The surface this nanobody covers is mostly helical, with a glutamate and neighbouring cysteines along one helix and with further helices, loops and a little strand around them. It belongs to a bacterial ABM domain-containing protein. All the structures and binding effects described here are computed, not measured.

Target sequence: MALMAIAVPILPGKTEQWKRFVDELNGPRRAEFEESRCCLGVHERAFLQTSPHGDMVIVTLEGPNPEEAFRQFGTGTDDFTRWFVQQVKEIHGMDLSQPALWSMPTLEVDSAQKIEKKAA

Starting nanobody: QVQLQESGGGLVQAGDSLRLSCTTSGSLSSLLVVGWFRQAPGEEREFGASISPSGYTRYADSVKGRFTISRDNAKNTVYLQMNSLKAEDTAVYYCAARPRNSRRPPGYYDYWGQGTQVTVSS

Predicted starting complex, target first:
Amino acid sequence: MALMAIAVPILPGKTEQWKRFVDELNGPRRAEFEESRCCLGVHERAFLQTSPHGDMVIVTLEGPNPEEAFRQFGTGTDDFTRWFVQQVKEIHGMDLSQPALWSMPTLEVDSAQKIEKKAA
Amino acid sequence: QVQLQESGGGLVQAGDSLRLSCTTSGSLSSLLVVGWFRQAPGEEREFGASISPSGYTRYADSVKGRFTISRDNAKNTVYLQMNSLKAEDTAVYYCAARPRNSRRPPGYYDYWGQGTQVTVSS
């Protein structure tokens, strides 16, 4: 079981849209969201962090291979996936359908296990 | 509680197609995810594909574009259509299922079939 965390800035003026997006995921689209993430093999959480210098979402993904699952978030052709991809694009400027355009976060330290350092 | 039975395995030649079936003992709609895994001799079991009741699908990179997972609720059956088979696809293929009330970690499956052998000769 692995954990991935990614910080996703909210574009200026988009925090209220993000809150409405979350309301959909907690309400009318909850079942679609749960089923999608179960099929991908991940448990997803999203946290809002506000600040005077901009708002940010922290997303955590837990599963056997969360990075592989995350690269597949935008590959479905169903209505829920298309809606999700469009919302992320509008709120964050991130295109989940094109995962090669962004880099994955790296685990640098873990208090429960030693992380092997990369060679130069 | 839920029993899974694979069928459709066999010996085929590289480039051939084969369809595997997984029949469930209960209603397929009570299962949140049904998936296919495979295990070659001396290797760990690896994920192949999965499908949900609404039709969400996921594929491992090694089979994407060649394999298609589908479901037939009336027959309580999930299919794996395998096209353009290669020698490296030789494995025992297992059907697995995760119910809606599973307490296992995400990505893990509660119920497993006995497996069906697929052998691809060159």
């Amino acid at each position: 079981m692995a954990l991935m965390a990614i910080a996703v800035p909210i574009l200026p003026g988009k925090t209220e849209q993000w809150k409405r997006f979350v309301d959909e995921l907690n309400g009318p689209r909850r079942a679609e969201f749960e089923e999608s993430r179960c099929c991908l093999g991940v448990h997803e959480r999203a946290f809002l962090q506000t600040s005077p210098h901009g708002d940010m979402v922290i997303v955590t993904l837990e599963g056997p291979n969360p990075e592989e699952a995350f690269r597949q978030f935008g590959t479905g052709t169903d209505d829920f996936t298309r809606w999700f991809v469009q919302q992320v694009k509008e709120i964050h400027g991130m295109d989940l359908s094109q995962p090669a355009l962004w880099s994955m976060p790296t685990l640098e330290v873990d208090s429960a296990q030693k992380i092997e350092k990369k060679a130069a | 509680q839920v029993q899974l039975q694979e069928s459709g395995g066999g010996l085929v030649q590289a480039g051939d197609s084969l369809r595997l079936s997984c029949t469930t003992s209960g209603s397929l709609s009570s299962l949140l995810v049904v998936g296919w895994f495979r295990q070659a001799p001396g290797e760990e079991r690896e994920f192949g594909a999965s499908i949900s009741p609404s039709g969400y699908t996921r594929y491992a990179d090694s089979v994407k574009g060649r394999f298609t997972i589908s479901r037939d609720n009336a027959k309580n059956t999930v299919y794996l259509q395998m096209n353009s088979l290669k020698a490296e696809d030789t494995a025992v293929y297992y059907c697995a299922a995760r119910p809606r009330n599973s307490r296992r970690p995400p990505g893990y499956y509660d119920y497993w079939g006995q497996g069906t052998q697929v052998t691809v000769s060159s």

Numbering is sequential along each chain and follows no antibody scheme. In the starting model, the binder's CDR2 lies along the target helix running from Glu35 to Leu40 and reaches out to target Glu68, Gln72, Asp78 and Phe80. CDR1 rests on the same helix, while CDR3 meets target Met1, Val42 and His43. Each design makes one change to the running best, which at first is the starting nanobody.

Ile51→Met, in CDR2, leaves predicted binding about where it was. Both isoleucine and methionine only graze target Cys39. A few contacts shift elsewhere, but exchanging hydrophobic side chains that hardly reach the target seems to matter little, and Ile51 stays.

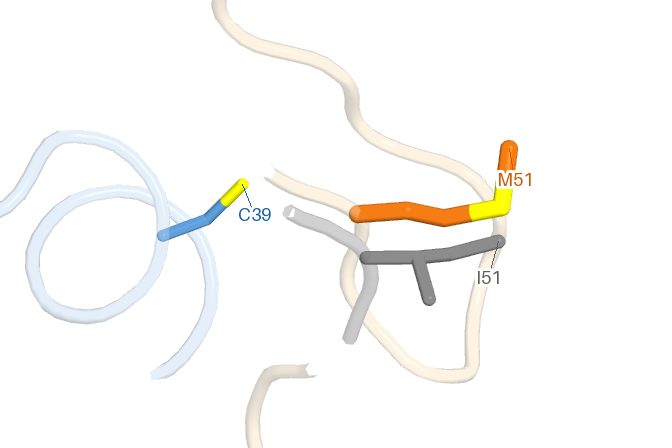
Ile51→Met beside target Cys39, with the old side chain in gray, the new one in orange and the target in blue. Only one of the repeated predictions is pictured each time, with dashes for its possible hydrogen bonds; the text counts only contacts that most of the models share.

Val33→Leu, in CDR1, is predicted to destabilize the complex severely. Valine sits against target Cys38 and Cys39, whereas the leucine design cannot be placed on the target with any confidence. That leaves no new contacts to inspect, but a reasonable inference is that the space against the helix is too tight for an extra carbon and different branching. Val33 is kept.

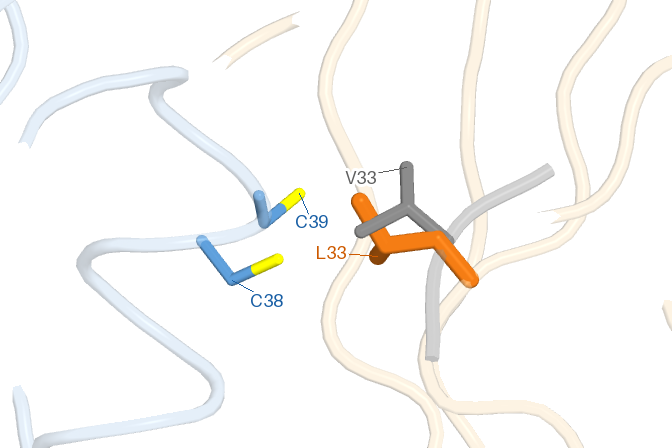
Val33→Leu, shown with target Cys38 and Cys39.

Tyr56→Asn, in CDR2, gives a better predicted binder and becomes the running best. The tyrosine spreads across target Glu35, Ser36, Cys39, Asp78 and Phe80. Asparagine gives up most of that packing, stays against Cys39 and forms a hydrogen bond to Asp78. An amide is a natural donor for a carboxylate, which may account for the gain, though the ring may also have been an awkward fit. Touching more of the target does not by itself make a side chain preferable.

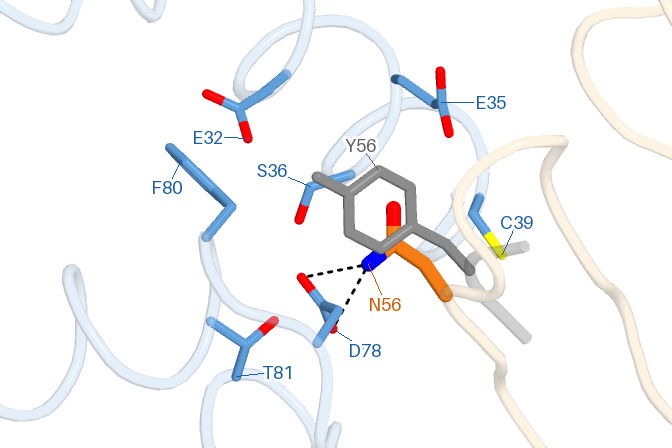
Tyr56→Asn among target residues including Glu35, Ser36, Cys39, Asp78 and Phe80.

Gly107→Asp, in CDR3, is expected to hurt badly. The glycine lies just within reach of target Cys38, Gly41 and Pro64, and with aspartate there is no reliable model of the complex. Glycine permits close approach and backbone angles that other residues find costly, so added bulk, a buried charge or a distorted loop could each be responsible. The running best retains Gly107.

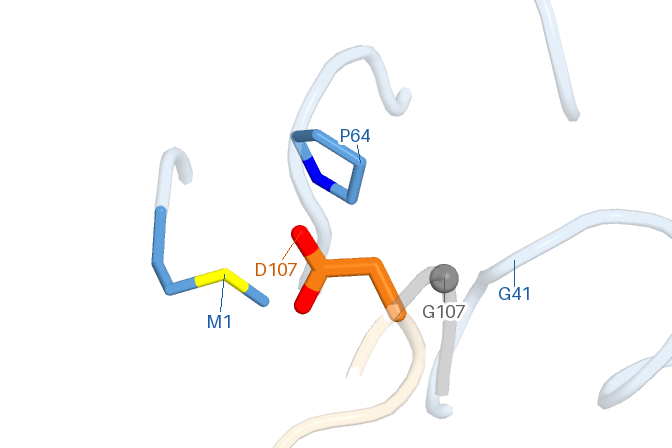
Gly107→Asp with target Met1, Gly41 and Pro64.

With Ser54→Lys, in CDR2, the nanobody is predicted to bind far worse. Serine hydrogen-bonds to target Glu35 through both its backbone and its hydroxyl. A lysine near a glutamate might look attractive on charge alone, yet this design finds no convincing bound arrangement. The carboxylate probably needs short, precisely placed donors, which a long flexible amine cannot replace. The change is dropped.

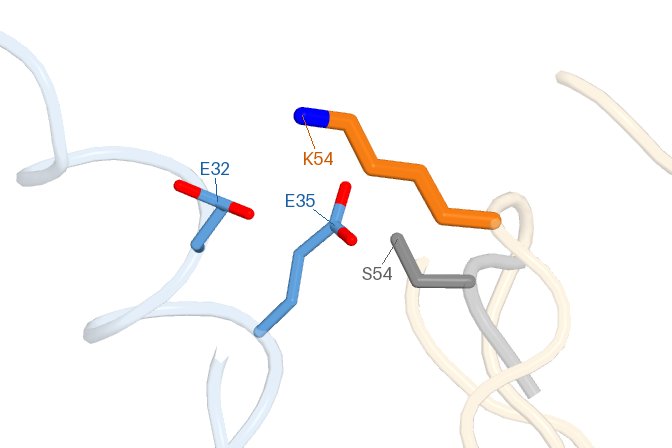
Ser54→Lys near target Glu32 and Glu35.

Ser54→His yields a poorer predicted binder, although the penalty is smaller than for lysine. Histidine still hydrogen-bonds to target Glu35 and leans against it, but the bond from the binder's backbone is gone. A new contact between binder Arg58 and target Gln72 does not make up the difference. Both replacements suggest that serine's small size lets backbone and side chain engage the glutamate together, and Ser54 remains.

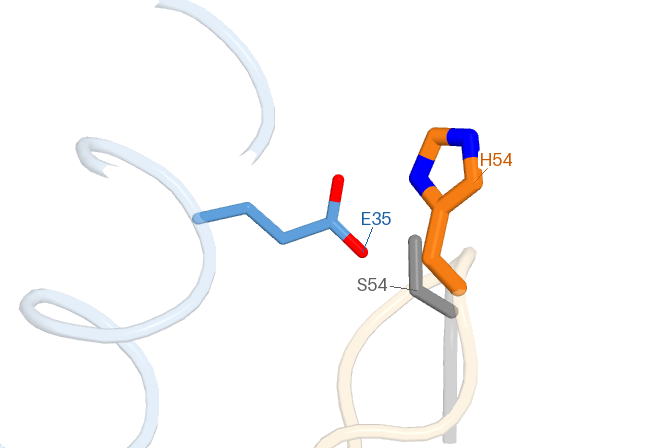
Ser54→His next to target Glu35.

Arg58→Val, further along CDR2, makes no appreciable difference to predicted binding. Arginine hydrogen-bonds to the backbone of target Cys39 and Leu40, rests on Leu40 and forms a salt bridge with Glu68. Valine simply packs against Cys39 and Leu40, and the salt bridge between binder Asp61 and target Arg71 also disappears. These polar interactions apparently bring little net benefit, perhaps because charged groups must shed water to make them. With no gain from valine, Arg58 is carried forward.

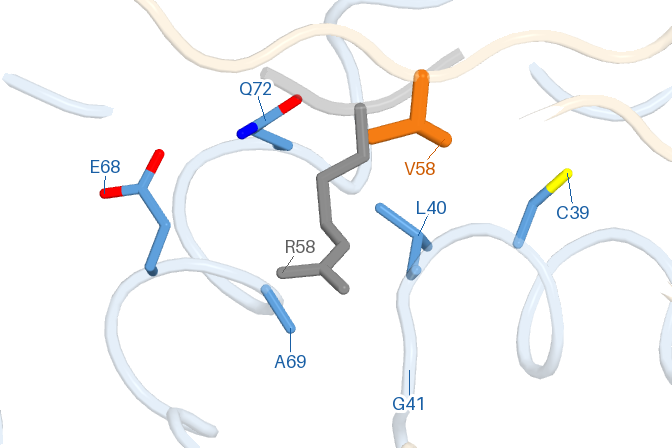
Arg58→Val with target Cys39, Leu40, Glu68, Gln72 and their neighbours.

Arg98→Trp, in CDR3, is predicted to destabilize the complex. Arginine only brushes target Cys38, while tryptophan makes fuller contact with it, so the contacts do not explain the loss. An effect of the bulky ring on the loop itself is one possibility. Arg98 stays in place.

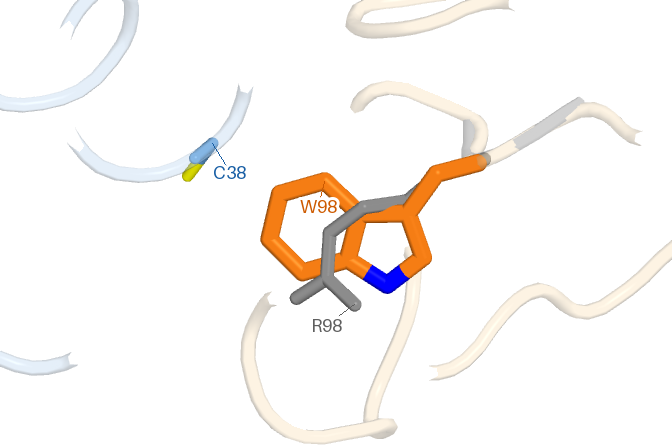
Arg98→Trp beside target Cys38.

Arg58→His is expected to hurt binding and is not adopted. The ring touches target Cys39, Leu40, Glu68 and Gln72 and hydrogen-bonds to Gln72, replacing arginine's salt bridge and its bonds to the target backbone. In CDR3, binder Pro106 loses target Gly41 and binder Tyr108 loses target Pro64. Since valine gives up the same arginine interactions at no evident cost, the likelier problem is that a rigid ring fits this spot less comfortably.

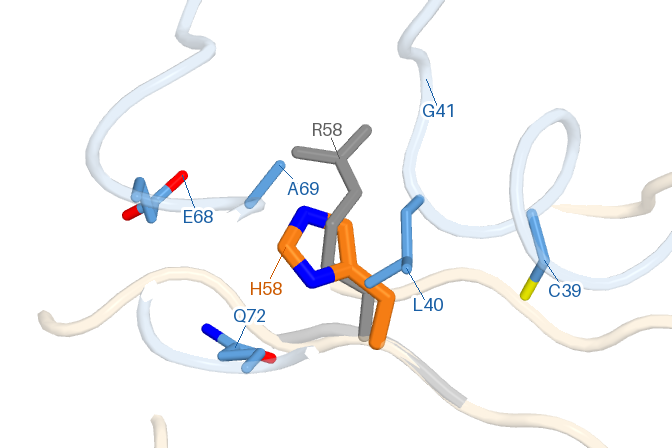
Arg58→His among target residues including Cys39, Leu40, Glu68 and Gln72.

For Tyr108→Met, in CDR3, the prediction is essentially neutral. Tyrosine lies against target Met1 and Pro64, and methionine keeps only the Met1 contact. Elsewhere, binder Lys64 picks up target Gln72 while binder Pro106 lets go of target Gly41. The aromatic ring seems dispensable here, but the running best is unchanged and keeps Tyr108.

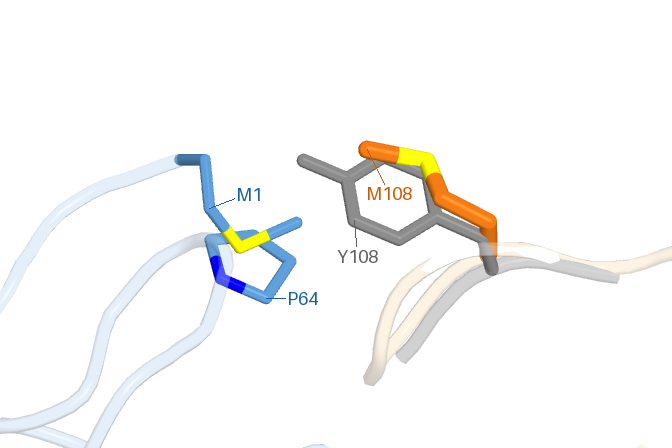
Tyr108→Met with target Met1 and Pro64.

Ser50→Asp, at the start of CDR2, produces a much poorer predicted binder. The serine hydrogen-bonds to the backbone of target Cys39, and the aspartate design has no trustworthy docked structure. A hydroxyl can donate to a backbone carbonyl, whereas a charged aspartate cannot and is costly to bury. That mismatch is a plausible cause, and Ser50 is retained.

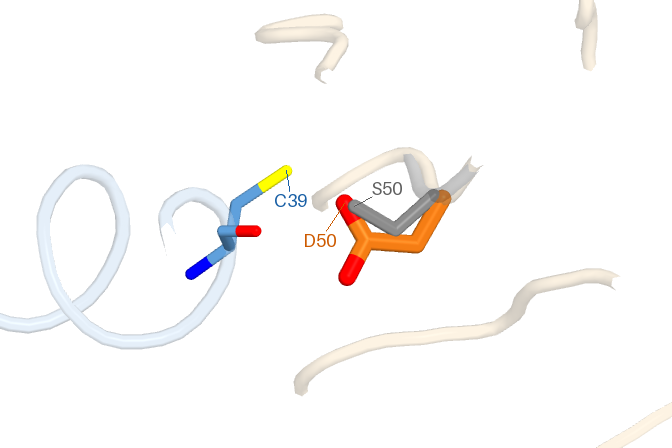
Ser50→Asp, laid onto the earlier design's pose, beside target Cys39.

Asn56→Met is predicted to stabilize the complex, and this design takes over as the running best. Asparagine's hydrogen bond to target Asp78 and its contact with Cys39 give way to packing against Glu35, Ser36, Asp78 and Phe80. Binder Arg58 also comes into contact with target Gln72. Methionine covers much the same patch as the original tyrosine, so coverage alone cannot explain why it comes out above asparagine and tyrosine below. A flexible, unbranched chain may settle into this surface more easily than a broad ring.

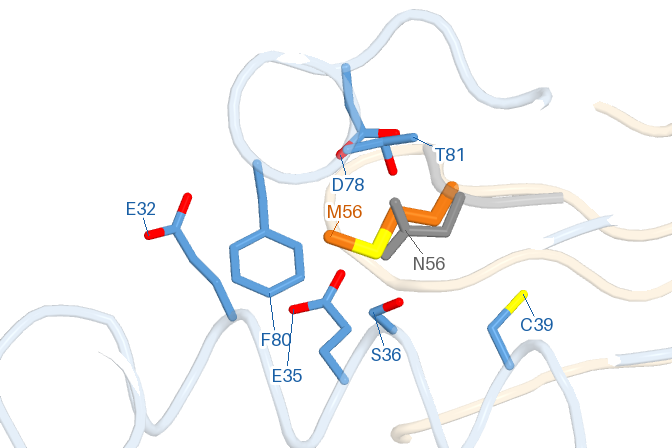
Asn56→Met with target Glu35, Ser36, Cys39, Asp78, Phe80 and nearby residues.

The Met56→Thr design is predicted to bind far worse. Threonine touches target Ser36, Cys39 and Leu40 but no longer reaches Glu35, Asp78 or Phe80. Binder Ser52 and Ser54 also lose their hydrogen bonds to target Glu35, and a new salt bridge from binder Arg100 to that glutamate fails to compensate. Short length is unlikely to be the whole story, given how asparagine fares. Branching next to the backbone may instead shift the loop and pull the serines out of position. Met56 is kept.

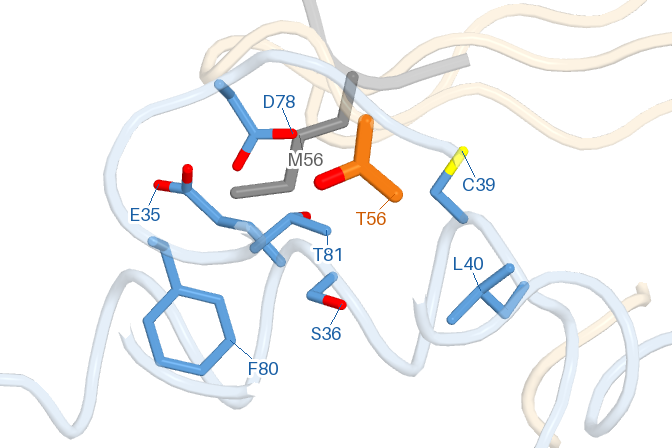
Met56→Thr among target residues including Glu35, Ser36, Cys39, Leu40, Asp78 and Phe80.

Pro53→Arg, in CDR2, is expected to help and joins the running best. Proline rests against target Glu35, while arginine hydrogen-bonds to it through the binder's backbone. No salt bridge appears at this position, so the benefit may come from gaining a backbone NH, which proline lacks, more than from adding positive charge. Packing also extends elsewhere, with binder Arg58 meeting target Cys39 and binder Arg98 and Pro106 meeting target Cys38.

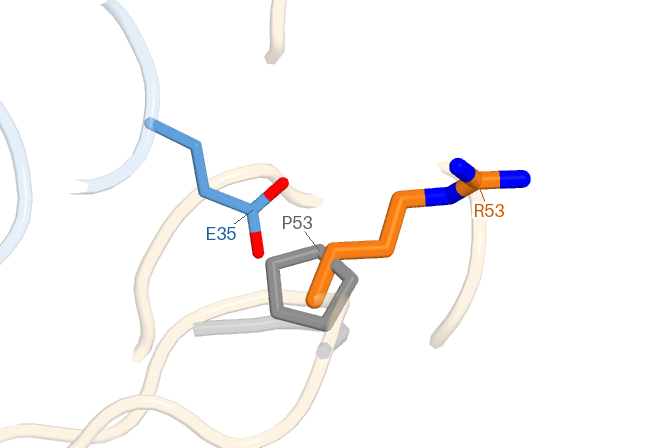
Pro53→Arg next to target Glu35.

Arg58→Ser makes a better predicted binder and is carried forward as the running best. Serine keeps the contacts with target Cys39 and Leu40, gives up the hydrogen bonds to their backbone and forms one to target Gln72. That bond cannot be the entire explanation, because histidine also makes it and does worse. Small size combined with a polar tip seems the better reading. The background differs from that of the valine and histidine designs, however: here the arginine being replaced already lacks its salt bridge to target Glu68.

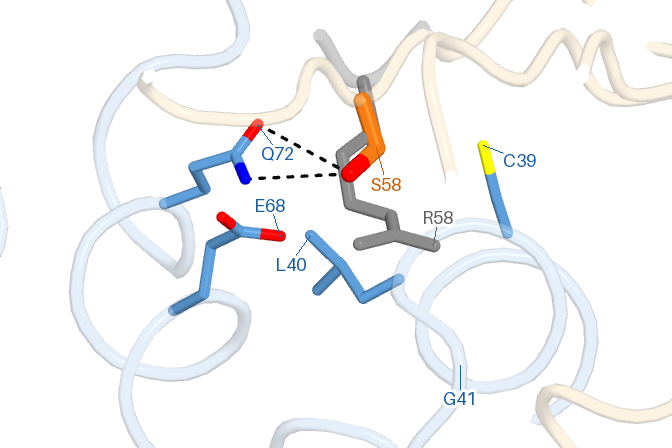
Arg58→Ser with target Cys39, Leu40, Gly41, Glu68 and Gln72.

Met56→Pro is predicted to destabilize the complex greatly. In the running best, methionine lies across target Glu35, Ser36, Cys39 and Asp78, of which proline reaches only Asp78. CDR3 is affected too, as binder Pro106 loses target Gly41 and binder Tyr108 loses its hydrogen bond to the backbone of target Met1. Proline probably both removes useful packing and constrains the backbone unfavorably, so Met56 stays.

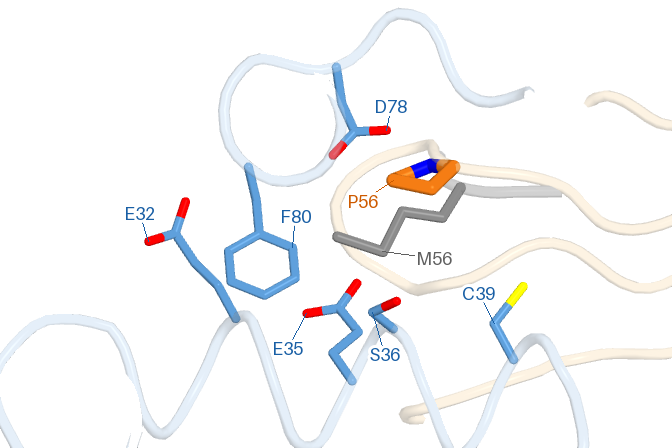
Met56→Pro with target Glu32, Glu35, Ser36, Cys39, Asp78 and Phe80.

The best design overall is Pro53→Arg + Tyr56→Met + Arg58→Ser, with every retained change in CDR2. It is predicted to bind far better than the starting nanobody, and its interface is modelled with confidence.

Final nanobody: QVQLQESGGGLVQAGDSLRLSCTTSGSLSSLLVVGWFRQAPGEEREFGASISRSGMTSYADSVKGRFTISRDNAKNTVYLQMNSLKAEDTAVYYCAARPRNSRRPPGYYDYWGQGTQVTVSS

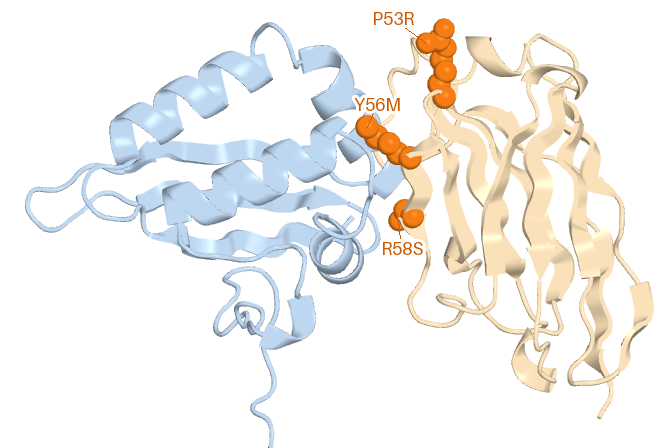
The whole final complex, with the target in pale blue, the binder in pale orange and the side chains that differ from the start as orange spheres.

What the predictions favor against this target is, above all, a close fit to its helix from Glu35 to Leu40. Target Glu35 is best served by short-range hydrogen-bond donors: the hydroxyls of binder Ser52 and Ser54 and the backbone at positions 53 and 54. Around target Cys38 and Cys39, the preferred binder residues are compact, with valine at 33 for packing, serine at 50 for the bond to the target backbone and glycine at 107. Binder position 56 does best with a flexible, unbranched hydrophobic chain that reaches from the helix toward target Asp78, and position 58 with a small polar residue facing target Gln72. Binder positions 51 and 108 are more forgiving, at least toward methionine.

On the binder, the predictions argue against larger side chains at 33 and 54, aspartate at 50 or 107, threonine or proline at 56, histidine at 58 and tryptophan at 98. Extra contact or a complementary charge is no guarantee of better predicted binding, especially when it comes at the expense of the hydrogen bonds around target Glu35.